Side-chain edits in a nanobody against a bacterial RelE/ParE family toxin

The site on this target, a bacterial type II toxin-antitoxin system toxin of the RelE/ParE family, posed a mixed chemical problem. It combined strands, helices and loops, with charged side chains, hydrocarbon surfaces and backbone polar groups lying close together. A nanobody covering it had to accommodate them all. Every structure and binding outcome described here came from computation, and none was measured.

Target sequence: MAYRIQFTRDGLKDAKALPRNVKNSLARELKAILARNPTSSSEALREPLAGWRTFHWGKYRVVFKLYDDLQIIAVAGIGKHSSHAIQDIYKRLEELAKTGRLAEKIVAALRGFSESEK

Starting nanobody sequence: QVQLVESGGGLVQAGGSLRLSCAASGFTEEVWRMEWYRQAPGKEREGVANIWTYGHGTRYADSVKGRFTISRDNAKNTVYLQMNSLKPEDTAVYYCNVQASELFEESKSYWGQGTQVTVSA

The two are predicted to dock like this:
Amino acid sequence: MAYRIQFTRDGLKDAKALPRNVKNSLARELKAILARNPTSSSEALREPLAGWRTFHWGKYRVVFKLYDDLQIIAVAGIGKHSSHAIQDIYKRLEELAKTGRLAEKIVAALRGFSESEK
Amino acid sequence: QVQLVESGGGLVQAGGSLRLSCAASGFTEEVWRMEWYRQAPGKEREGVANIWTYGHGTRYADSVKGRFTISRDNAKNTVYLQMNSLKPEDTAVYYCNVQASELFEESKSYWGQGTQVTVSA
């Protein structure tokens, strides 16, 4: 059974900023691969990003967290990595995970109701 | 063309039961959650129950837990609200809501017209 892909505010902003052809191709890959096999198709990140995962697609990285009780993938960011520096790659993923603190806020709201009660 | 058709409302005595239905059709976007809301006269609209189209997630307002059950029939693309042990406080217009989106887009909220539930003492 496939997982639902949800975005944090920053993750959605990253996705919307992608060129149309990249966005369309990535959407197909996320639905076909990540959503169906999130653990086997991704890599667990290490400290300080423990508990987060990355999906590698060409020069792009999709940083997300799994919530198995809701069967969702909460995407916190999408970004390119530099092929020239390992430290730069790690730093960029770390920055995406910092913006991904909103993933817990988004998931908490999703456990409630979609429309405001007040 | 998106359509949400609610049915099953009516007048019932306290302690009785009703089953609400909401048939959803015409979506080109991914429906990922279906919800029931209610609004009593002079009160703000409140969430009653919701169900995810993926996984097994359901949620209930505290005031209805143990009395109301949300379910769905994927073959009919229909969500149900079984309301048991009804109280006069459950009197309201009940609204179906559907959350749908394409990947990389904000979710859109679609509303039904509502169905009246009246619980007499």

Residues were numbered sequentially along each chain, without an antibody numbering scheme. All edits were in the binder, and each candidate was made from, and compared with, the best design so far.

The first candidate changed S to G at position 109 in CDR3, where the serine hydrogen-bonded to target E115. It was predicted to bind about equally well, and the starting design was retained. Glycine only grazed E115, but binder Q99 gained a hydrogen bond to that residue, which may have compensated.

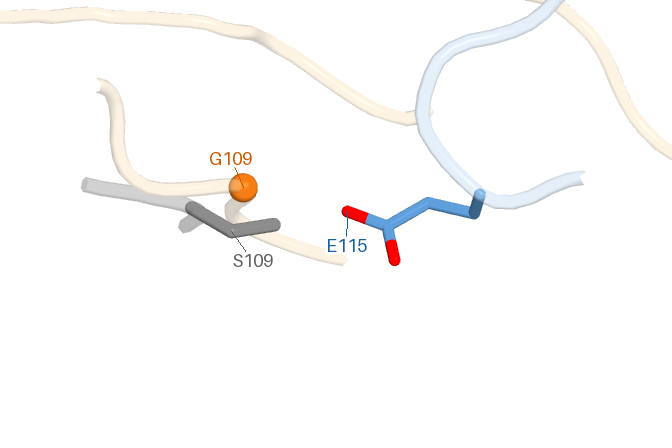
S to G at position 109 beside target E115, with the old side chain gray, the new one orange and target residues blue. Here and below, any dashes link polar atoms that lie close in one sampled model; some don't hold up in repeat predictions, and the text doesn't count them.

The next candidate combined E to R at position 30 in CDR1 with S to R at position 101 in CDR3. Both original residues engaged target R4, the glutamate through a salt bridge and the serine through a hydrogen bond. Interaction was predicted to be strongly disfavoured, and the pair was dropped. No reliable pose emerged. Added positive charges near R4 plausibly caused repulsion, although neither edit could be blamed individually.

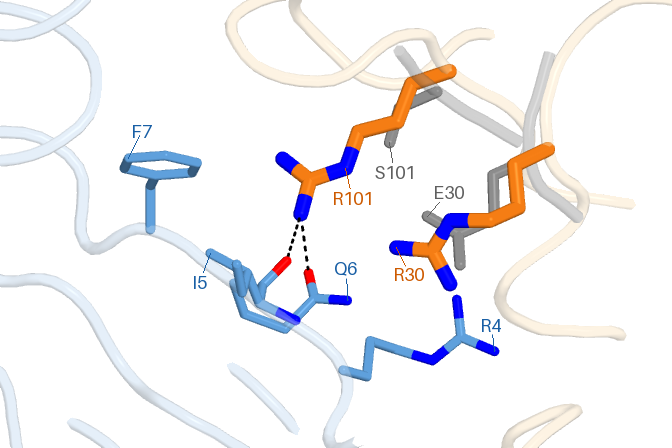
E to R at position 30 and S to R at position 101, with target R4, I5, Q6 and F7.

E to Q at position 106 altered a CDR3 glutamate that rested against target L12. Predicted binding was weaker than for the best design so far, and the glutamate stayed. Glutamine scarcely reached L12, and binder W52 lost contact with target L70. The missing negative charge may also have mattered, since target K16 was nearby.

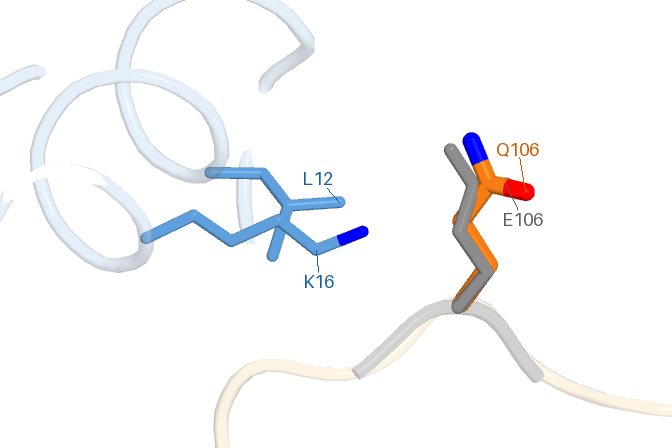
E to Q at position 106, with target L12 and K16.

S to M at position 101 replaced the hydroxyl that bonded to target R4. This weakened the modelled association and was not kept. Methionine only brushed target I5 and Q6, although binder E30 gained packing against R4. A useful polar contact had apparently been traded for bulk that found little to rest on.

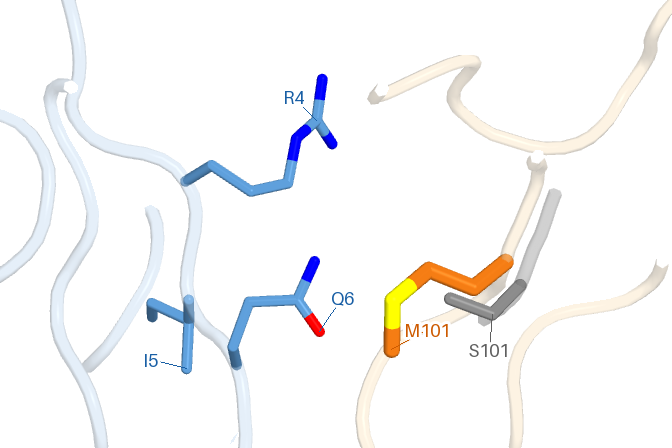
S to M at position 101, with target R4, I5 and Q6.

F to R at position 104 altered a CDR3 ring nestled among target F7, A15, K23, L26, A27 and L30. The prediction was that binding would be severely impaired, and the edit was discarded. The complex could not be modelled with confidence. This largely hydrophobic patch probably offered a charged group little compensation for leaving water.

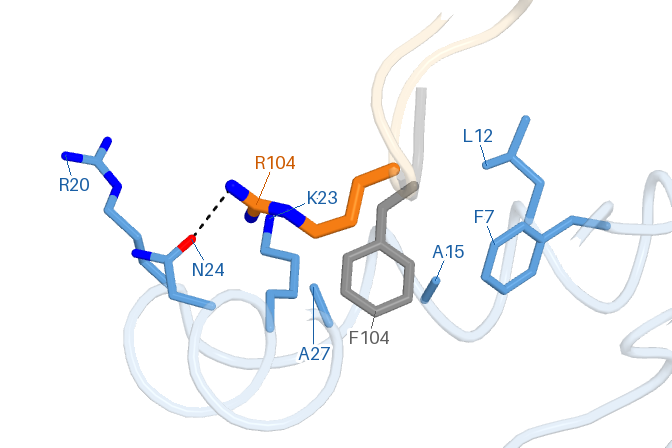
F to R at position 104, with target residues including F7, A15, K23 and A27.

Y to R at position 54 replaced a CDR2 tyrosine that lay against target R4. Incorporating it was expected to boost affinity, and this candidate became the best design so far. Arginine kept the R4 contact and added hydrogen bonds to the backbone of target A2 and Y3, while binder W52 lost contact with target I72. Reaching the backbone with a long hydrogen-bond donor seemingly outweighed the cost of lying beside another arginine.

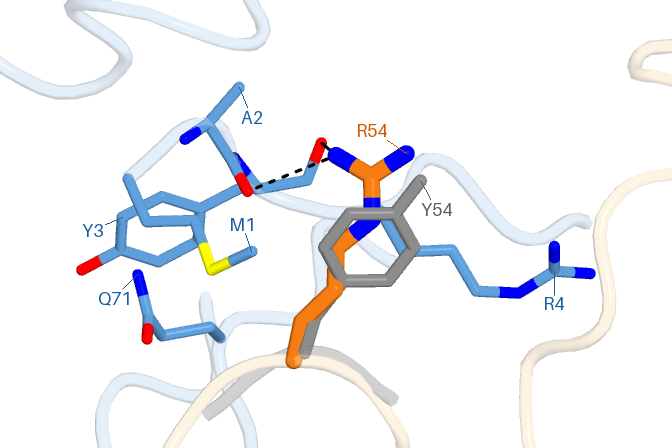
Y to R at position 54, with target M1, A2, Y3, R4 and Q71.

The following candidate paired R to Q at position 54 with G to L at position 55. The arginine held target A2, Y3 and R4, and the glycine backbone bonded to target Q71. The variant was predicted to bind less well and was set aside. Glutamine made only a glancing contact with target M1, while leucine lay against target L70 and Q71 without the glycine's bond. Lost hydrogen bonds at either position could have been responsible.

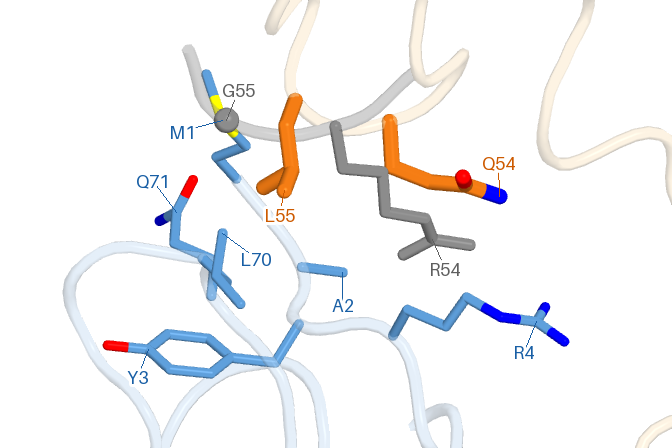
R to Q at position 54 and G to L at position 55, with target M1 to R4, L70 and Q71.

A to S at framework position 49 was tested with S to Y at position 109. The alanine lay at the fringe of target F113, and the serine bonded to target E115. Modelled interaction was heavily disfavoured, so neither edit was kept. The new serine stayed marginal, while tyrosine contacted target S114 and K118 and bonded to E117. Binder R33 gained a salt bridge to E117 but lost its hydrogen bond to S114, and binder Q99 left S114. The ring may have disturbed the hold on the target's C-terminal tail, though the edits were not separated.

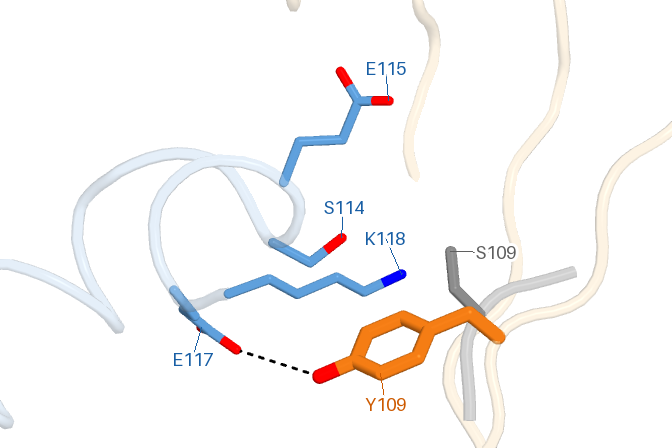
S to Y at position 109, with target S114, E115, E117 and K118.

G to A at framework position 47 accompanied N to Y at position 97 in CDR3. The original residues made only faint contact with target F113 and E115, respectively. Computed binding was weaker, and the pair was not adopted. Alanine now met F113, and tyrosine met target S114 and E115, but binder Y37 lost its packing with F113 and binder S109 its bond to E115. The added bulk appeared to displace existing contacts.

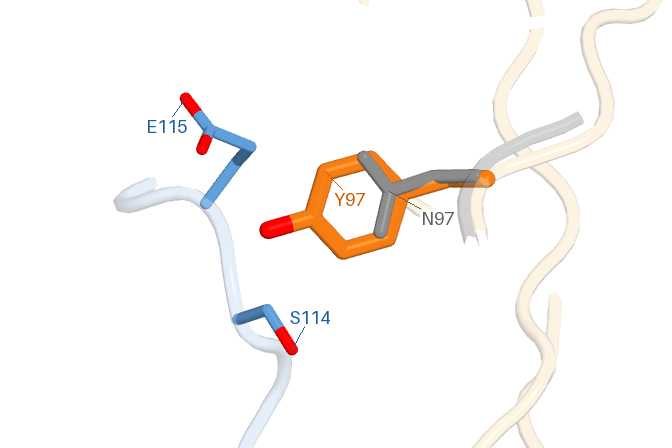
N to Y at position 97, with target S114 and E115.

In CDR2, N to L at position 50 was combined with W to Y at position 52. The asparagine bonded to the backbone of target G112 and touched F113, while the tryptophan lay against target L70, L110 and R111. Together the edits strengthened the predicted association, and both were carried forward. Leucine rested on F113, tyrosine contacted L70 and I72 and bonded to the L110 backbone, and binder W32 gained contact with target I72. A nonpolar partner for F113 and a newly bonded hydroxyl could each have contributed.

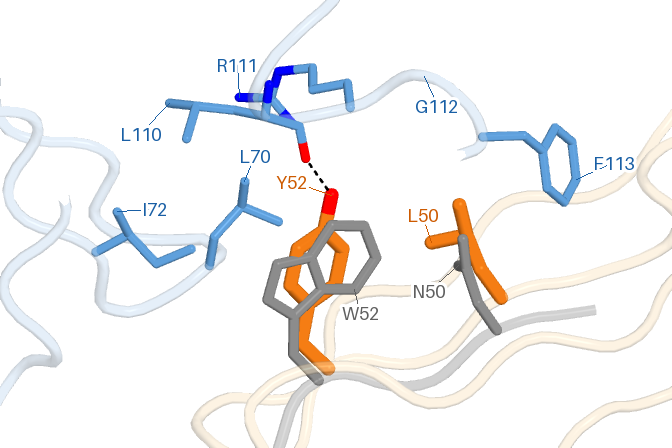
N to L at position 50 and W to Y at position 52, with target L70, I72 and L110 to F113.

E to D at position 30 shortened the side chain that formed a salt bridge with target R4. The edit was predicted to improve binding and joined the best design so far. Aspartate preserved the bridge, and binder R54 gained contact with target Q71. The shorter acid may have held the ion pair with less flexibility, but the contacts did not establish a cause.

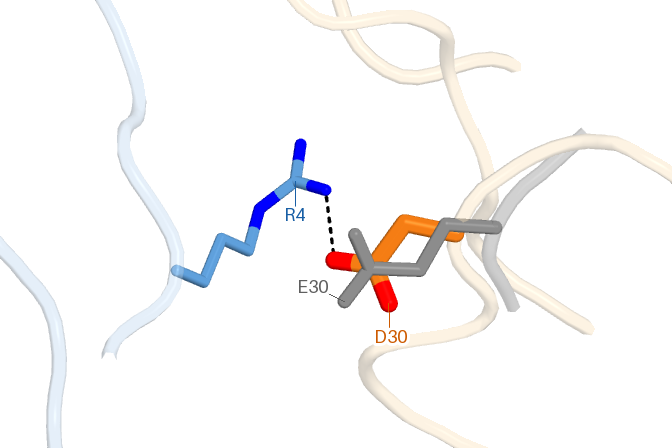
E to D at position 30, with target R4.

G to P at position 47 was combined with E to W at position 105 in CDR3. The glycine lay at the edge of target F113, and the glutamate at the edge of target L12. Expected affinity fell sharply, and both edits were dropped. No dependable pose was obtained. Proline might have strained the framework, or tryptophan might have crowded the loop, but there were no contacts to distinguish these possibilities.

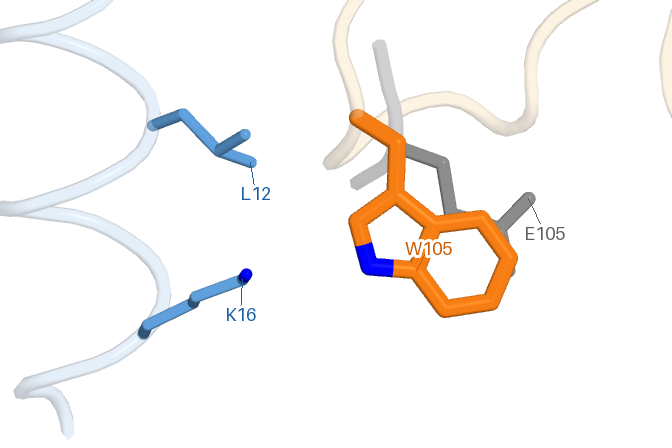
E to W at position 105, with target L12 and K16.

Y to F at position 52 removed the hydroxyl from a residue that touched target L70 and bonded to the L110 backbone. This variant was predicted to bind less well, so tyrosine remained. Phenylalanine contacted L70 and I72 but could not make the hydrogen bond. Because the ring was preserved, the comparison suggested that the hydroxyl itself was useful.

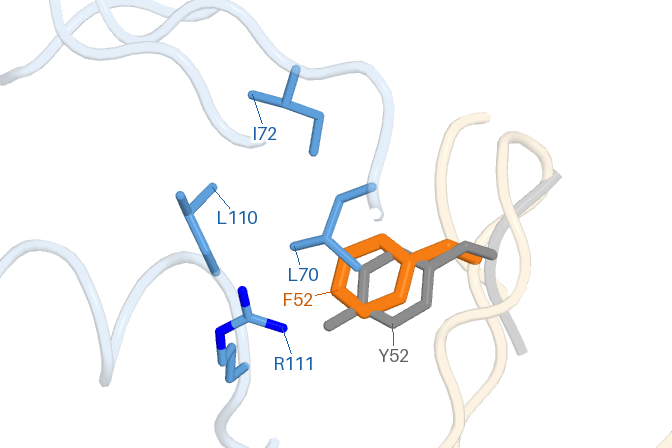
Y to F at position 52, with target L70, I72, L110 and R111.

S to Y at position 107 enlarged a CDR3 residue that only skirted target R4. Interaction was computed to be strongly disfavoured, and the serine was retained. Tyrosine made slight contact with target Q6, and small packing gains appeared elsewhere. These contacts did not explain so large a decline, which may have reflected the loop's own conformation.

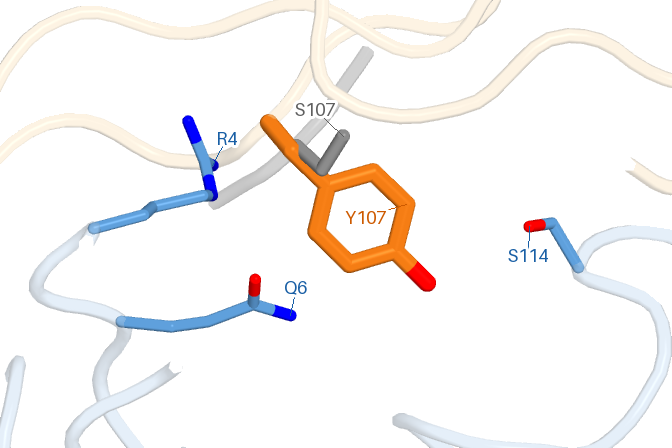
S to Y at position 107, with target R4, Q6 and S114.

R to N at position 54 shortened the residue that now spanned target M1, Y3, R4 and Q71 and bonded to the A2 backbone. Predicted binding was far weaker, and arginine stayed. Asparagine bonded instead to the backbone of target L70, and binder H56 engaged target Q71, while binder W32 lost target I72. Like glutamine before it, asparagine was probably too short to hold the target's N-terminus.

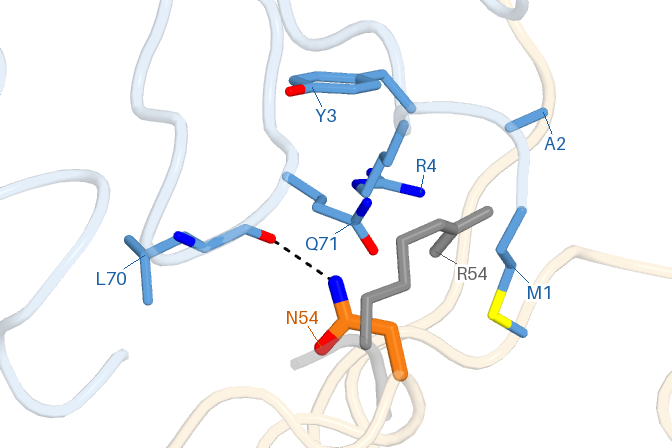
R to N at position 54, with target M1 to R4, L70 and Q71.

L to R at position 103 altered a CDR3 leucine seated among target I5, F7, A27 and K31. The modelled association weakened greatly, and the edit was rejected. No trustworthy pose was found. As at position 104, the likely cause was a charge forced against a mainly nonpolar surface, here also bordered by the positive K31.

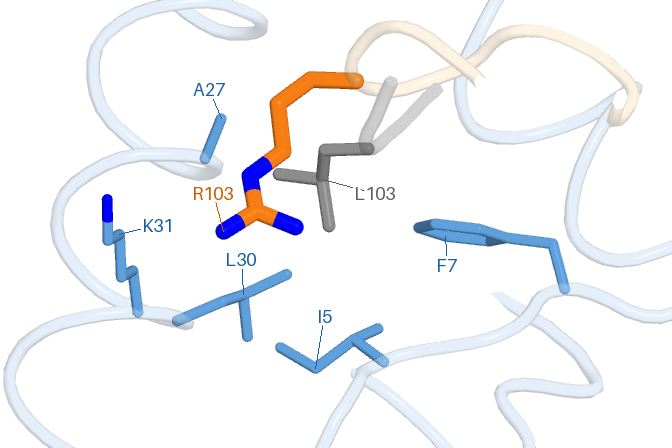
L to R at position 103, with target I5, F7, A27, L30 and K31.

Y to M at position 52 replaced both the ring that met target L70 and the hydroxyl bonded to the L110 backbone. It was predicted to impair binding and was not retained. Methionine only skimmed L70, I72 and L110, and binder W32 lost contact with I72. Together with the phenylalanine result, this suggested that hydrophobicity alone could not replace tyrosine.

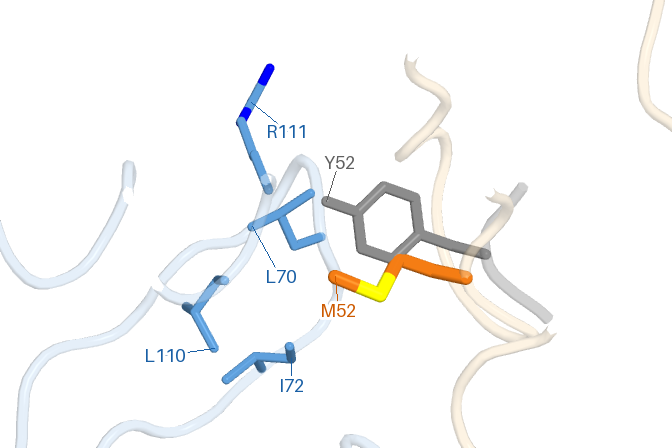
Y to M at position 52, with target L70, I72, L110 and R111.

G to K at position 55 was paired with S to W at position 101, where the original residues hydrogen-bonded to target Q71 and R4, respectively. The combination was expected to reduce affinity substantially and was discarded. Lysine leaned on Q71, and tryptophan spread across target R4, I5, Q6 and I72, but both original bonds vanished. Binder Y37 and S109 also lost contacts with target E115. Broader packing apparently did not repay these losses, although neither edit was isolated.

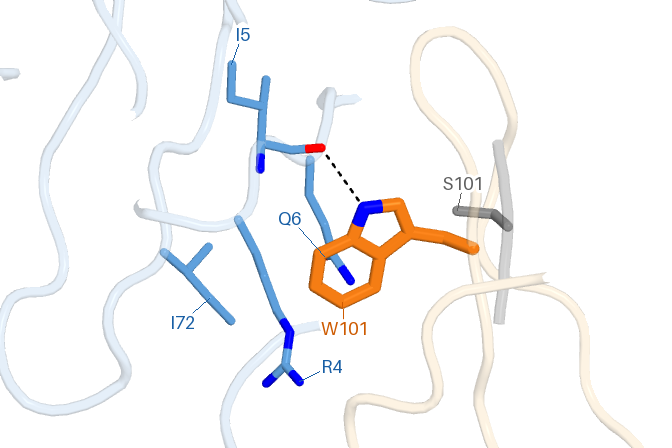
S to W at position 101, with target R4, I5, Q6 and I72.

V to L at position 48 altered a framework residue on the margin of target F113. Predicted binding was about the same, and valine was kept. Leucine was equally peripheral, so this conservative exchange probably left the interface undisturbed.

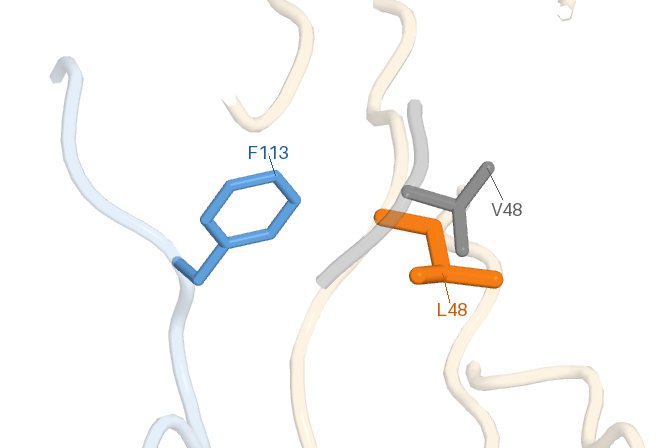
V to L at position 48, with target F113.

The best design overall carried E to D at position 30, N to L at position 50, W to Y at position 52 and Y to R at position 54. It was predicted to bind far better than the starting design, with a confidently modelled interface.

Final nanobody sequence: QVQLVESGGGLVQAGGSLRLSCAASGFTEDVWRMEWYRQAPGKEREGVALIYTRGHGTRYADSVKGRFTISRDNAKNTVYLQMNSLKPEDTAVYYCNVQASELFEESKSYWGQGTQVTVSA

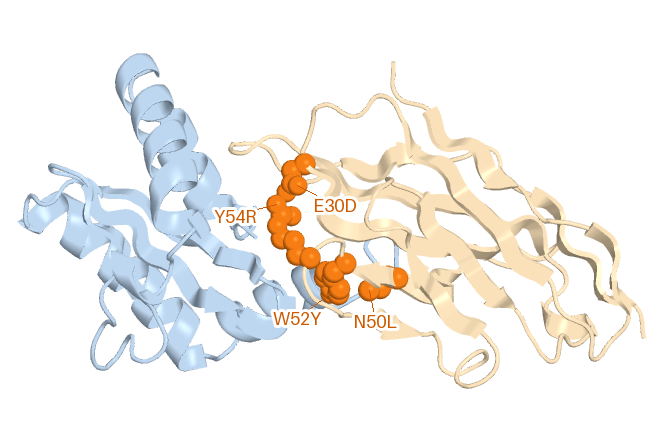
The whole final complex, with the target pale blue, the binder pale orange and side chains that differ from the start as orange spheres.

Overall, the predictions favoured hydrophobic side chains at binder positions 103 and 104, against the patch around target F7 and A27. Around target R4, they favoured an acid at position 30, preferably aspartate, and a small hydroxyl at 101. Position 54 did best with arginine, which reached the N-terminal backbone, and position 52 with tyrosine, which combined packing against target L70 with a bond to L110. Leucine at 50 suited target F113, though it was tested only alongside that tyrosine. Binder R33, E35, Y37 and R59 hydrogen-bonded to the target's C-terminal region but were never edited, so their importance was inferred from the structures alone.

The predictions argued against arginine at 103 or 104, shorter amides at 54, loss of the acid at 106, and bulk at 101 or 107. Replacing G55 or enlarging the residues facing the target's tail also fared poorly, though only paired edits tested this. Additional contact was no guarantee of better predicted binding, particularly when it displaced established hydrogen bonds.